Client: The target is a CinA C-terminal domain-containing protein from Bacteroidota: MKNYEHIGYCRNDWEKIAAIMIKRKETIAVAESVTAGLLQFCLSLTTNASKFFQGGITAFNLGQKARHLLVEPIQAETDNCVSEFTAAAMALEVCRMFSSQWGIGVTGYASPVPESRNAIFCYYAIVKNQCLIKKGKISFGKKIKDLLPQQYYTEAICTQLLRILHK

The starting binder is a nanobody: QVQLVETGGGLVQPGGSLRLSCTASGFSIRRRILTWYRQAPGKQRELVAVIIGEDNKTNYTDSVRGRFTISRDNTKNMVYLQMNSLKPEDTAVYYCNVLRSDSWGQGTQVTVSS

The predicted pose of the binder on its target:
């Protein structure tokens, strides 16, 4: 049974992010792969989202990342588009695409596949004004109950962004 | 005025080494994603190496992995490329930059020839 009541998980933190960014007159855009639009959806649900959320893109394979996010194909093929570098490149380009100060890039795995040796994880990057503010890896395992990997990644990224904004 | 100046290129025999330097001015390289690209005659500019984050995580295109090392000195605002075991196919003009920047320097020529 899927728990759709958790779709709004960490909603209070997204509202805090929105309030801070609106007060600062700053904007954000997101480039997703594994999270499949969930970051964009969470941002869109916030109060006055149109005042700070510029938009986003989901690019679900190497060709689309190269085409729309200018990810370098040779390096991306080596990592199957799953690396801190790819996440950072996605974050930088989505800022240019949507004219935002902040960008988030996310790439990784939501199910066991041979390319990840059955590990489930993602890489993310948060940039501001062409500067890398934060990068990291989020691992998903069986001890995380009642969440899809995509929900877990989105929550973790929300937490990291809010911590950055409170500084 | 943002500026990147590449130096350290030259003529070298196969198997030799060179160390390229890049001096950045008008901005701080701290927290930037720093790159080296190269462009051989008649070819498109290609990414060679990247250094990212405060932990200086690096990555390289396959043709140079194990031979080239990117590094930086935030205090001197400089980026470096140590190139070892050079091959004729490494012949190119080498450029440093900040990822997704449109501001390119003149580059520095590296020629590997016997």
């Amino acid at each position: 049974m899927k728990n759709y009541e958790h779709i709004g998980y960490c909603r209070n933190d997204w509202e805090k992010i929105a309030a801070i960014m609106i007060k600062r007159k700053e904007t954000i855009a997101v480039a997703e792969s594994v999270t499949a639009g969930l970051l964009q959806f969470c941002l869109s649900l916030t109060t006055n989202a149109s005042k700070f959320f510029q938009g986003g893109i989901t690019a679900f394979n190497l060709g689309q990342k190269a085409r729309h996010l200018l990810v370098e194909p040779i390096q991306a093929e080596t990592d199957n588009c799953v690396s801190e570098f790819t996440a950072a490149a996605m974050a930088l380009e989505v800022c240019r695409m949507f004219s935002s100060q902040w960008g988030i890039g996310v790439t990784g795995y939501a199910s066991p596949v041979p390319e990840s040796r059955n590990a489930i994880f993602c890489y993310y990057a948060i940039v501001k004004n062409q500067c890398l503010i934060k990068k990291g890896k989020i691992s998903f395992g069986k001890k995380i109950k009642d969440l899809l990997p995509q929900q877990y990644y989105t929550e973790a990224i929300c937490t990291q962004l809010l911590r950055i904004l409170h500084k | 005025q943002v500026q990147l100046v590449e130096t350290g290129g030259g003529l070298v025999q196969p198997g030799g080494s060179l160390r390229l330097s890049c001096t950045a001015s008008g901005f701080s390289i701290r927290r930037r994603i720093l790159t080296w690209y190269r462009q051989a005659p008649g070819k498109q500019r290609e990414l060679v190496a990247v250094i990212i984050g405060e932990d200086n995580k690096t990555n390289y295109t396959d043709s140079v992995r194990g031979r080239f090392t990117i590094s930086r000195d935030n205090t001197k605002n400089m980026v470096y490329l140590q190139m070892n075991s050079l091959k004729p196919e490494d012949t190119a003009v080498y450029y440093c930059n900040v990822l997704r920047s449109d501001s390119w320097g003149q580059g520095t020529q590296v020629t590997v020839s016997s």

Where is the site?

Consultant: It spans the target's helical residues Ile74, Gln75, Glu84, Phe85, Ala88, Ala89 and Leu92, its loop residue Gln130, and its strand from Cys131 to Lys135. Numbering is sequential along each chain, not by an antibody scheme. All structures and binding outcomes here are predictions, untested by experiment.

Client: Binder Arg31 touches target Cys131 and makes a backbone hydrogen bond with Leu132, while binder Asp55 forms a salt bridge with target Lys135. How do arginine 31 to lysine and aspartate 55 to arginine change affinity?

Consultant: They probably lower it sharply. No reliable pose emerges, but placing a positive charge opposite target Lys135 plausibly turns attraction into repulsion.

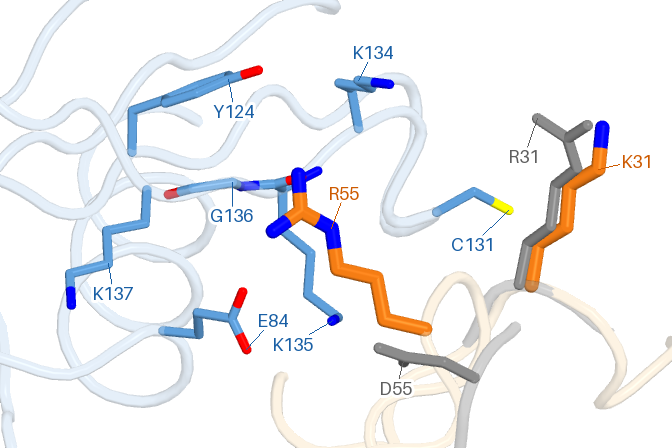
Arginine 31 to lysine and aspartate 55 to arginine are overlaid on the earlier pose, with old side chains gray, new ones orange and target residues, including Cys131 and Lys135, blue. Each close-up shows one of several predicted models, with close polar atoms joined by dashes; the description keeps to bonds found in a majority of the models.

Client: Binder Arg32 hydrogen-bonds to target Gln130 and touches Cys131; binder Asp102 pairs with target Arg96. Would arginine 32 to asparagine with aspartate 102 to glutamate bind less well than the start?

Consultant: Yes, far less well, by prediction. The binder cannot be placed confidently. Asparagine may fall short of target Gln130, and glutamate keeps its charge but changes its reach.

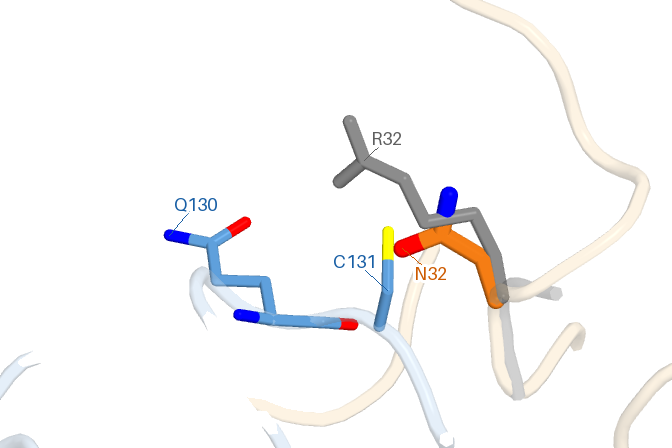
Arginine 32 to asparagine is overlaid on the earlier pose by target Gln130 and Cys131.

Client: Binder Asp55 and Asp102 bridge to target Lys135 and Arg96, respectively. With aspartate 55 to tyrosine and aspartate 102 to glutamate, does the binder become less sticky?

Consultant: Yes, it is predicted to be much less sticky. There is no dependable structure, though neutral tyrosine cannot preserve a salt bridge, which may contribute.

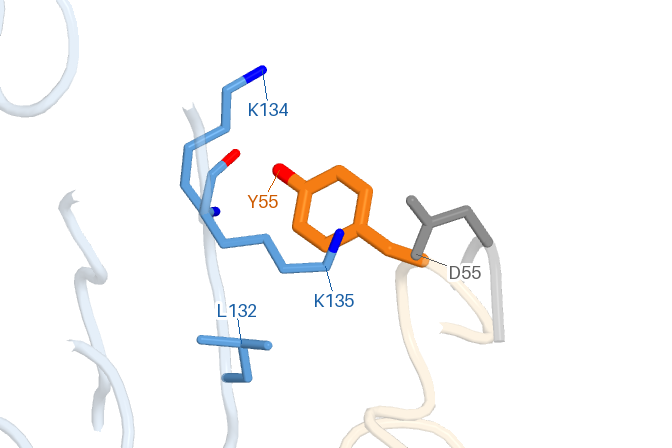
Aspartate 55 to tyrosine is overlaid on the earlier pose by target Leu132, Lys134 and Lys135.

Client: In the binder's CDR2, Ile52 rests against target Phe85, Leu132 and Lys135, and Asn59 hydrogen-bonds to target Gln75. Is binding gained or reduced with isoleucine 52 to threonine and asparagine 59 to histidine?

Consultant: Predicted binding is greatly reduced, and the pose is uncertain. Small, polar threonine may cover the hydrophobic patch poorly, and histidine may not reproduce the hydrogen bond.

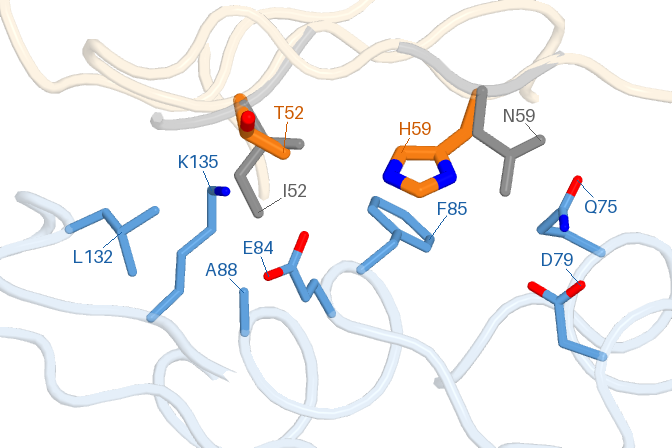
Isoleucine 52 to threonine and asparagine 59 to histidine are overlaid on the earlier pose by target Gln75, Phe85 and Leu132.

Client: Binder Lys57 grazes target Glu84 and Lys135, while Leu99 in CDR3 nestles against target Phe85, Ala89 and Leu92. Is lysine 57 to arginine with leucine 99 to tyrosine worth pursuing?

Consultant: No, it is expected to bind worse. Neither new residue holds a contact, and binder Arg100 loses its packing against target Leu92. Tyrosine may be too bulky for the leucine's place.

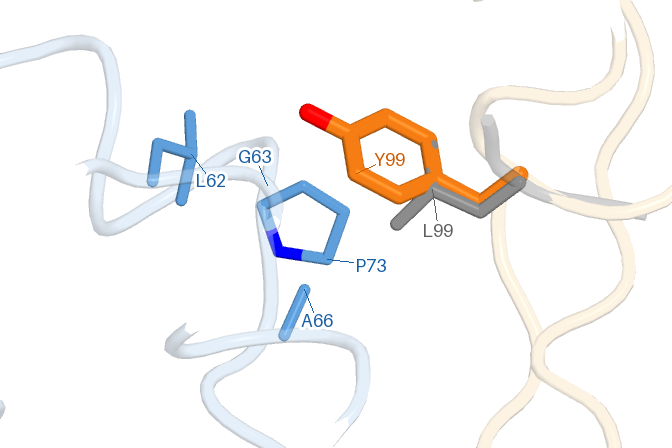
Leucine 99 to tyrosine appears with target Leu62, Ala66 and Pro73, the old binder overlaid on the new pose.

Client: Binder Ser28 has no stable contact, whereas Arg32 meets target Gln130 and Cys131. How do serine 28 to threonine and arginine 32 to tyrosine change affinity?

Consultant: They probably lower it. Binder Thr28 stays unengaged, and Tyr32 touches both target residues but lacks the hydrogen bond to Gln130, a possible cause. Binder Ile33 also loses target Leu92.

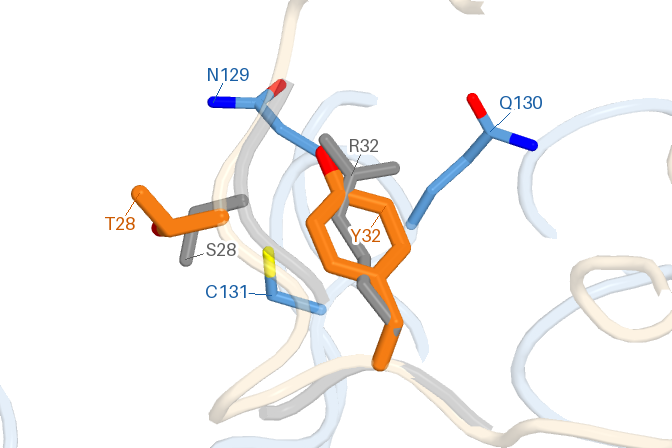
Serine 28 to threonine and arginine 32 to tyrosine appear with target Gln130 and Cys131.

Client: Binder Val50 touches target Phe85, and binder Asp55 pairs with target Lys135. Would valine 50 to phenylalanine with aspartate 55 to tyrosine bind less well?

Consultant: Yes, modelled binding is far weaker, with no trustworthy pose. The larger ring may crowd target Phe85, but removing the aspartate's charge could also explain it.

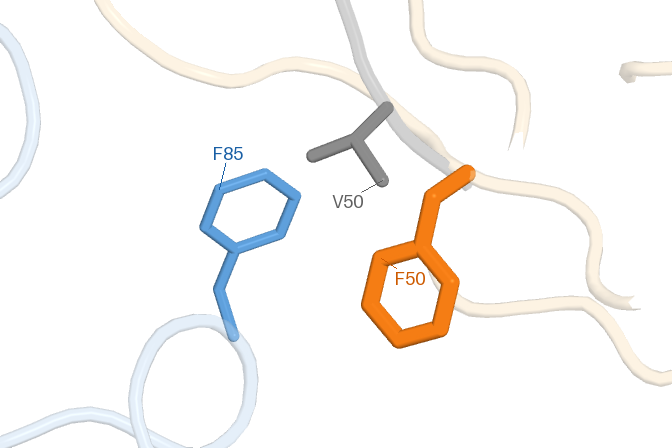
Valine 50 to phenylalanine appears with target Phe85.

Client: Binder Arg31 and Arg32, in CDR1, lie along target Gln130 to Leu132. Do arginine 31 to asparagine and arginine 32 to tyrosine make the binder less sticky?

Consultant: Yes, much less sticky in the prediction, with no clear placement. Tyr32 does less harm when paired with Thr28, which hints that the binder's Arg31 side chain matters too.

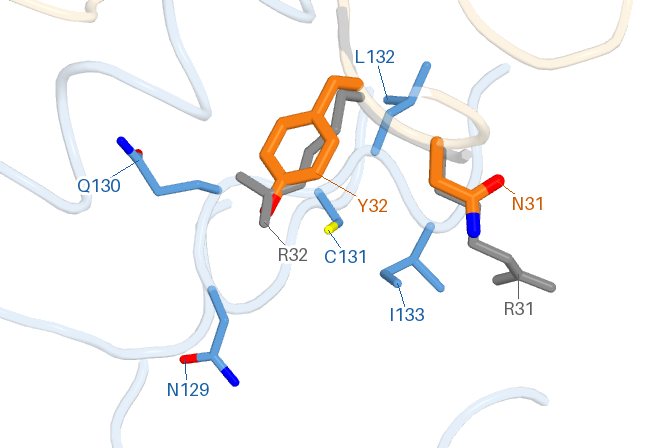
Arginine 31 to asparagine and arginine 32 to tyrosine appear with target Gln130, Cys131 and Leu132.

Client: Binder Glu54 and Ser101 have no lasting contact with the target. Is binding gained or reduced with glutamate 54 to aspartate and serine 101 to glycine?

Consultant: Predicted binding is gained, and this variant becomes the current lead. Neither new residue engages the target steadily, so the contacts do not explain the gain.

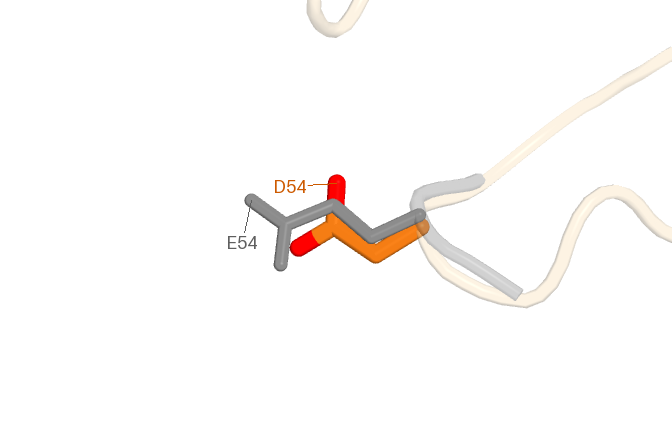
Glutamate 54 to aspartate appears with no target residue close enough to draw.

Client: In that lead, binder Ser28 is still unengaged, and Ile52 touches target Phe85, Leu132 and Lys135. Is serine 28 to threonine with isoleucine 52 to phenylalanine worth pursuing?

Consultant: Yes, it is predicted to bind better, and both substitutions join the current lead. Phe52 keeps those partners and adds target Glu84, while Thr28 remains free. Binder Arg31 gains hydrogen bonds to the backbone of target Leu132 and Ile133, and binder Ile33 gains packing against Leu132, though binder Leu47 loses target Glu72 and Ile74. The aromatic ring plausibly fills the space between helix and strand better, but its effect is not isolated.

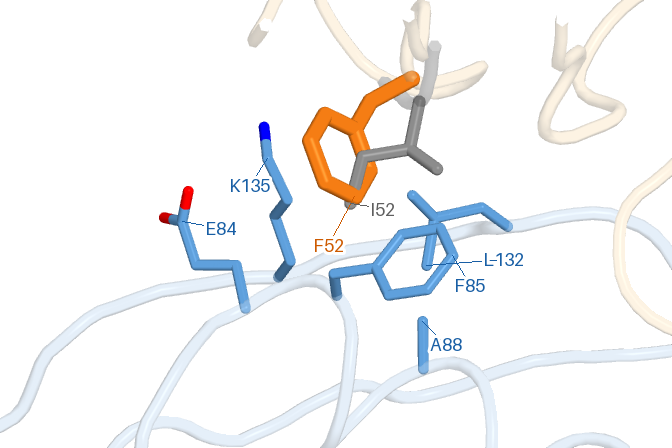
Isoleucine 52 to phenylalanine appears with target Glu84, Phe85, Leu132 and Lys135.

Client: Binder Arg31 now grips the target backbone at Leu132 and Ile133, and binder Asp55 still pairs with target Lys135. How do arginine 31 to lysine and aspartate 55 to glutamine change affinity?

Consultant: They probably lower it greatly, leaving no convincing pose. Lysine lacks arginine's forked array of hydrogen-bond donors, and glutamine lacks the negative charge; either could matter.

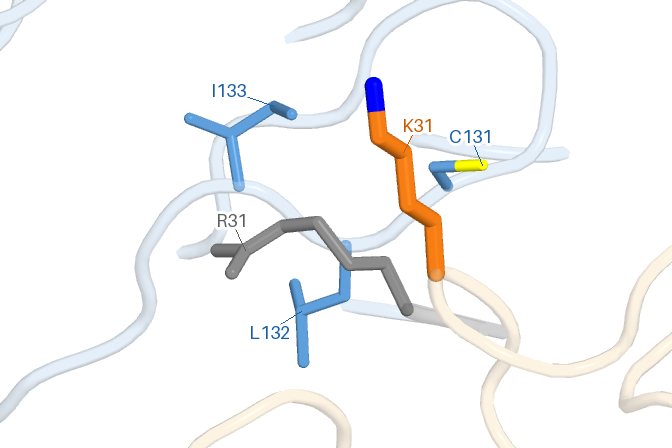
Arginine 31 to lysine is overlaid on the earlier pose by target Cys131, Leu132 and Ile133.

Client: Binder Ile33 touches target Leu132, and binder Leu99 covers target Phe85, Ala88, Ala89 and Leu92. Would isoleucine 33 to serine with leucine 99 to tyrosine bind less well than the current lead?

Consultant: Yes, it is expected to bind far less well. The pose is unresolved, but serine may leave a gap in the hydrophobic packing while tyrosine crowds the helix.

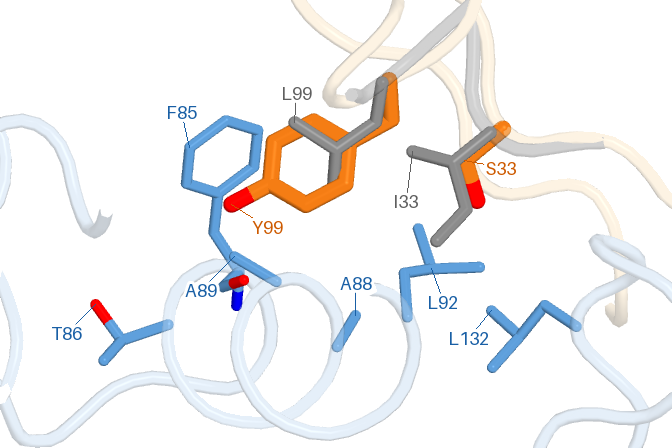
Isoleucine 33 to serine and leucine 99 to tyrosine are overlaid on the earlier pose by target Phe85, Leu92 and Leu132.

Client: Binder Arg32 hydrogen-bonds to target Gln130, and binder Asp102 bridges to target Arg96. With arginine 32 to phenylalanine and aspartate 102 to leucine, is the binder less sticky?

Consultant: Yes, far less sticky as modelled. Phe32 lies against target Gln130 and Cys131 without hydrogen bonding, and Leu102 finds no steady partner. Binder Arg31 loses its added backbone bonds, and binder Asp54 loses one it makes to target Lys135 in the current lead, suggesting a loosening along the strand.

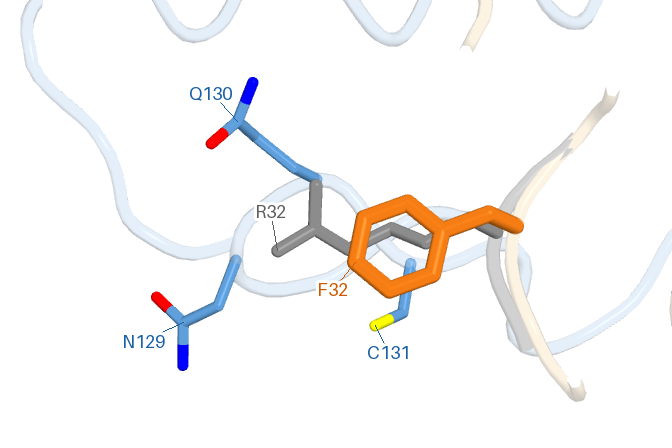
Arginine 32 to phenylalanine appears with target Gln130 and Cys131.

Client: Binder Asp54 now touches target Leu132 and Lys134 and holds Lys135 by a salt bridge and a bond to its backbone. Binder Leu99 covers the target's Phe85 helix. Is binding gained or reduced with aspartate 54 to tyrosine and leucine 99 to glutamate?

Consultant: Computed binding is heavily reduced, without a credible pose. Tyrosine forfeits the charge pair, and glutamate would be costly to bury against a nonpolar surface.

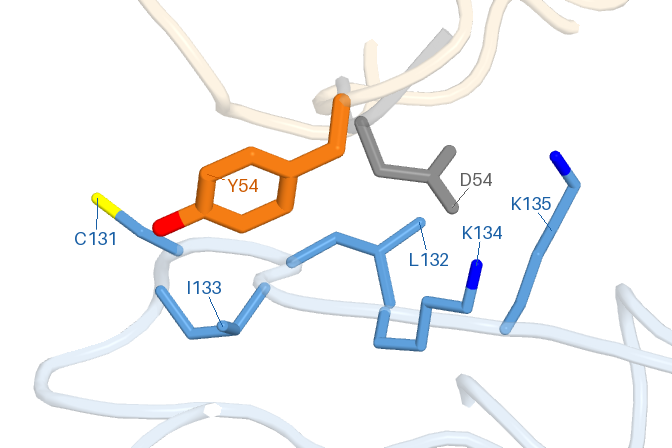
Aspartate 54 to tyrosine is overlaid on the earlier pose by target Leu132, Lys134 and Lys135.

Client: Binder Arg32 meets target Gln130 and Cys131, and binder Leu99 sits on that same helix. Is arginine 32 to glycine with leucine 99 to arginine worth pursuing?

Consultant: No, predicted binding is far worse, and placement is unreliable. Likely reasons are the missing side chain beside target Gln130 and a charge facing hydrophobic residues.

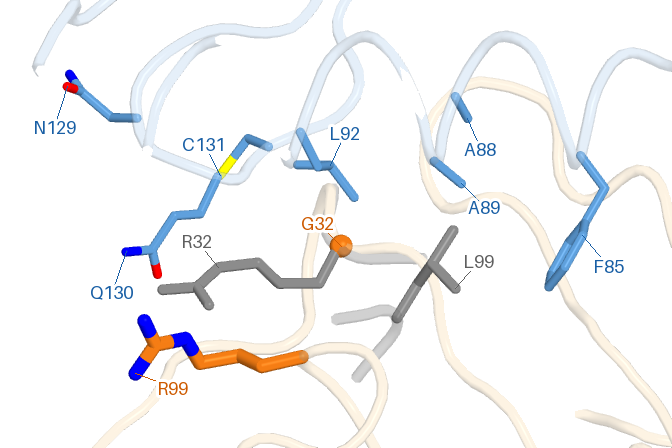
Arginine 32 to glycine and leucine 99 to arginine are overlaid on the earlier pose by target Phe85, Leu92 and Gln130.

Client: Binder Arg32 and Asp54 hold target Gln130 and Lys135, at opposite ends of the strand. How do arginine 32 to glutamine and aspartate 54 to leucine change affinity?

Consultant: They probably lower it steeply. Gln32 only brushes target Gln130 and Cys131, and Leu54 skims target Ile133. Binder Phe52 and Asn59 gain helix contacts, but binder Ile33, Leu47 and Lys57 lose packing. The binder may shift without its polar anchors.

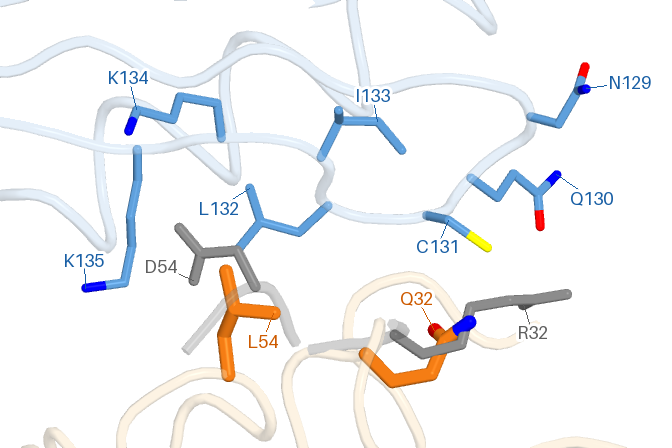
Arginine 32 to glutamine and aspartate 54 to leucine appear with target Gln130, Ile133 and Lys135.

Client: Binder Arg100 touches target Leu70 and Leu92, pairs with Glu93 and bonds through its backbone to Arg96, the salt-bridge partner of binder Asp102. Would arginine 100 to glycine with aspartate 102 to glycine bind less well?

Consultant: No, it is predicted to bind better and becomes the current lead. Gly100 just grazes target Leu92 and Gln130, and Gly102 has no stable partner. Binder Arg32 gains a hydrogen bond to target Gln130's backbone, and binder Thr35 reaches target Phe85. A smaller, more flexible CDR3 surface may let the rest settle, outweighing the lost salt bridges.

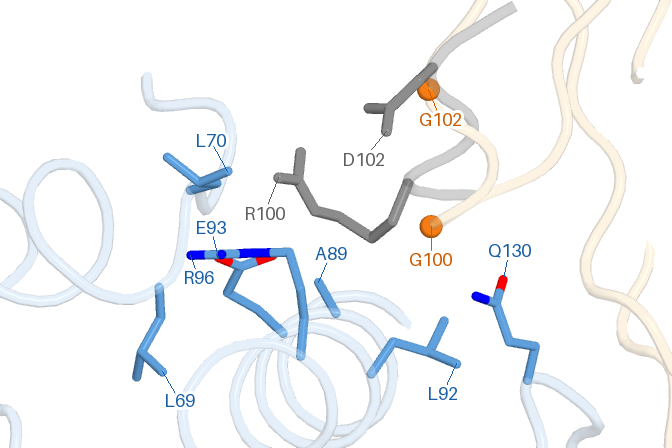
Arginine 100 to glycine and aspartate 102 to glycine appear with target Leu92, Glu93 and Arg96.

Client: Binder Phe52 lies against target Glu84, Phe85, Leu132 and Lys135, and binder Asp54 also holds Lys135. With phenylalanine 52 to aspartate and aspartate 54 to valine, does the binder become less sticky?

Consultant: Yes, much less sticky by prediction, with no assured pose. Aspartate may be repelled by target Glu84 and suit the hydrophobic patch poorly, while valine cannot form the salt bridge.

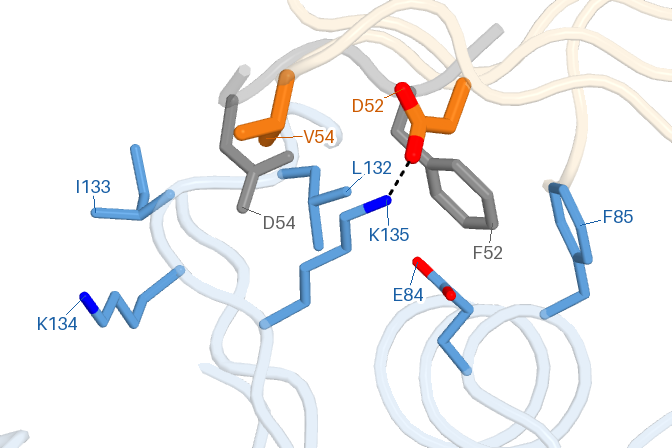
Phenylalanine 52 to aspartate and aspartate 54 to valine appear with target Glu84, Phe85 and Lys135.

Client: Which design is best overall?

Consultant: The one carrying Thr28, Phe52, Asp54, Gly100, Gly101 and Gly102, which is predicted to bind far better than the start, with a confidently modelled interface: QVQLVETGGGLVQPGGSLRLSCTASGFTIRRRILTWYRQAPGKQRELVAVIFGDDNKTNYTDSVRGRFTISRDNTKNMVYLQMNSLKPEDTAVYYCNVLGGGSWGQGTQVTVSS

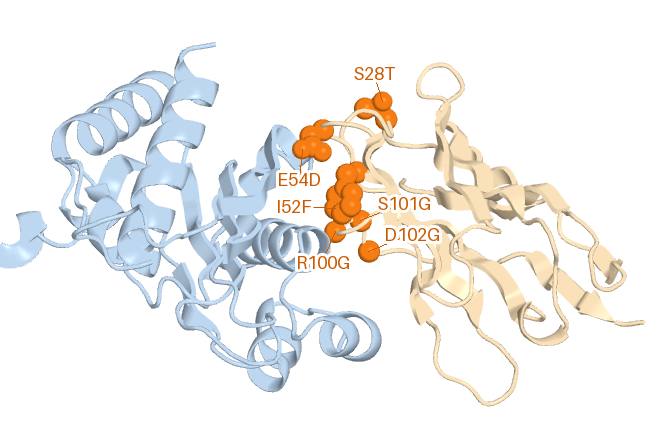
The final complex shows the target in pale blue and the binder in pale orange, with side chains that differ from the start as orange spheres.

Client: What does this target want from a binder?

Consultant: The predictions favor a hydrophobic center with polar anchors alongside. Binder Ile33, Thr35, Leu47, Val50, Phe52 and Leu99 surround target Phe85, with an aromatic ring favored at 52 and leucine at 99. Binder arginines at 31 and 32 supply hydrogen bonds along target Gln130 to Ile133, binder aspartates at 54 and 55 pair with target Lys135, and binder Lys57 pairs with target Glu84. Glycines suit binder positions 100 to 102, even at the cost of salt bridges.

The predictions disfavor replacing either anchoring arginine, removing the negative charge at 54 or 55, putting small polar residues at 33 or 52, and placing tyrosine or a charge at 99. Because every variant changes two residues together, each of these preferences remains an inference.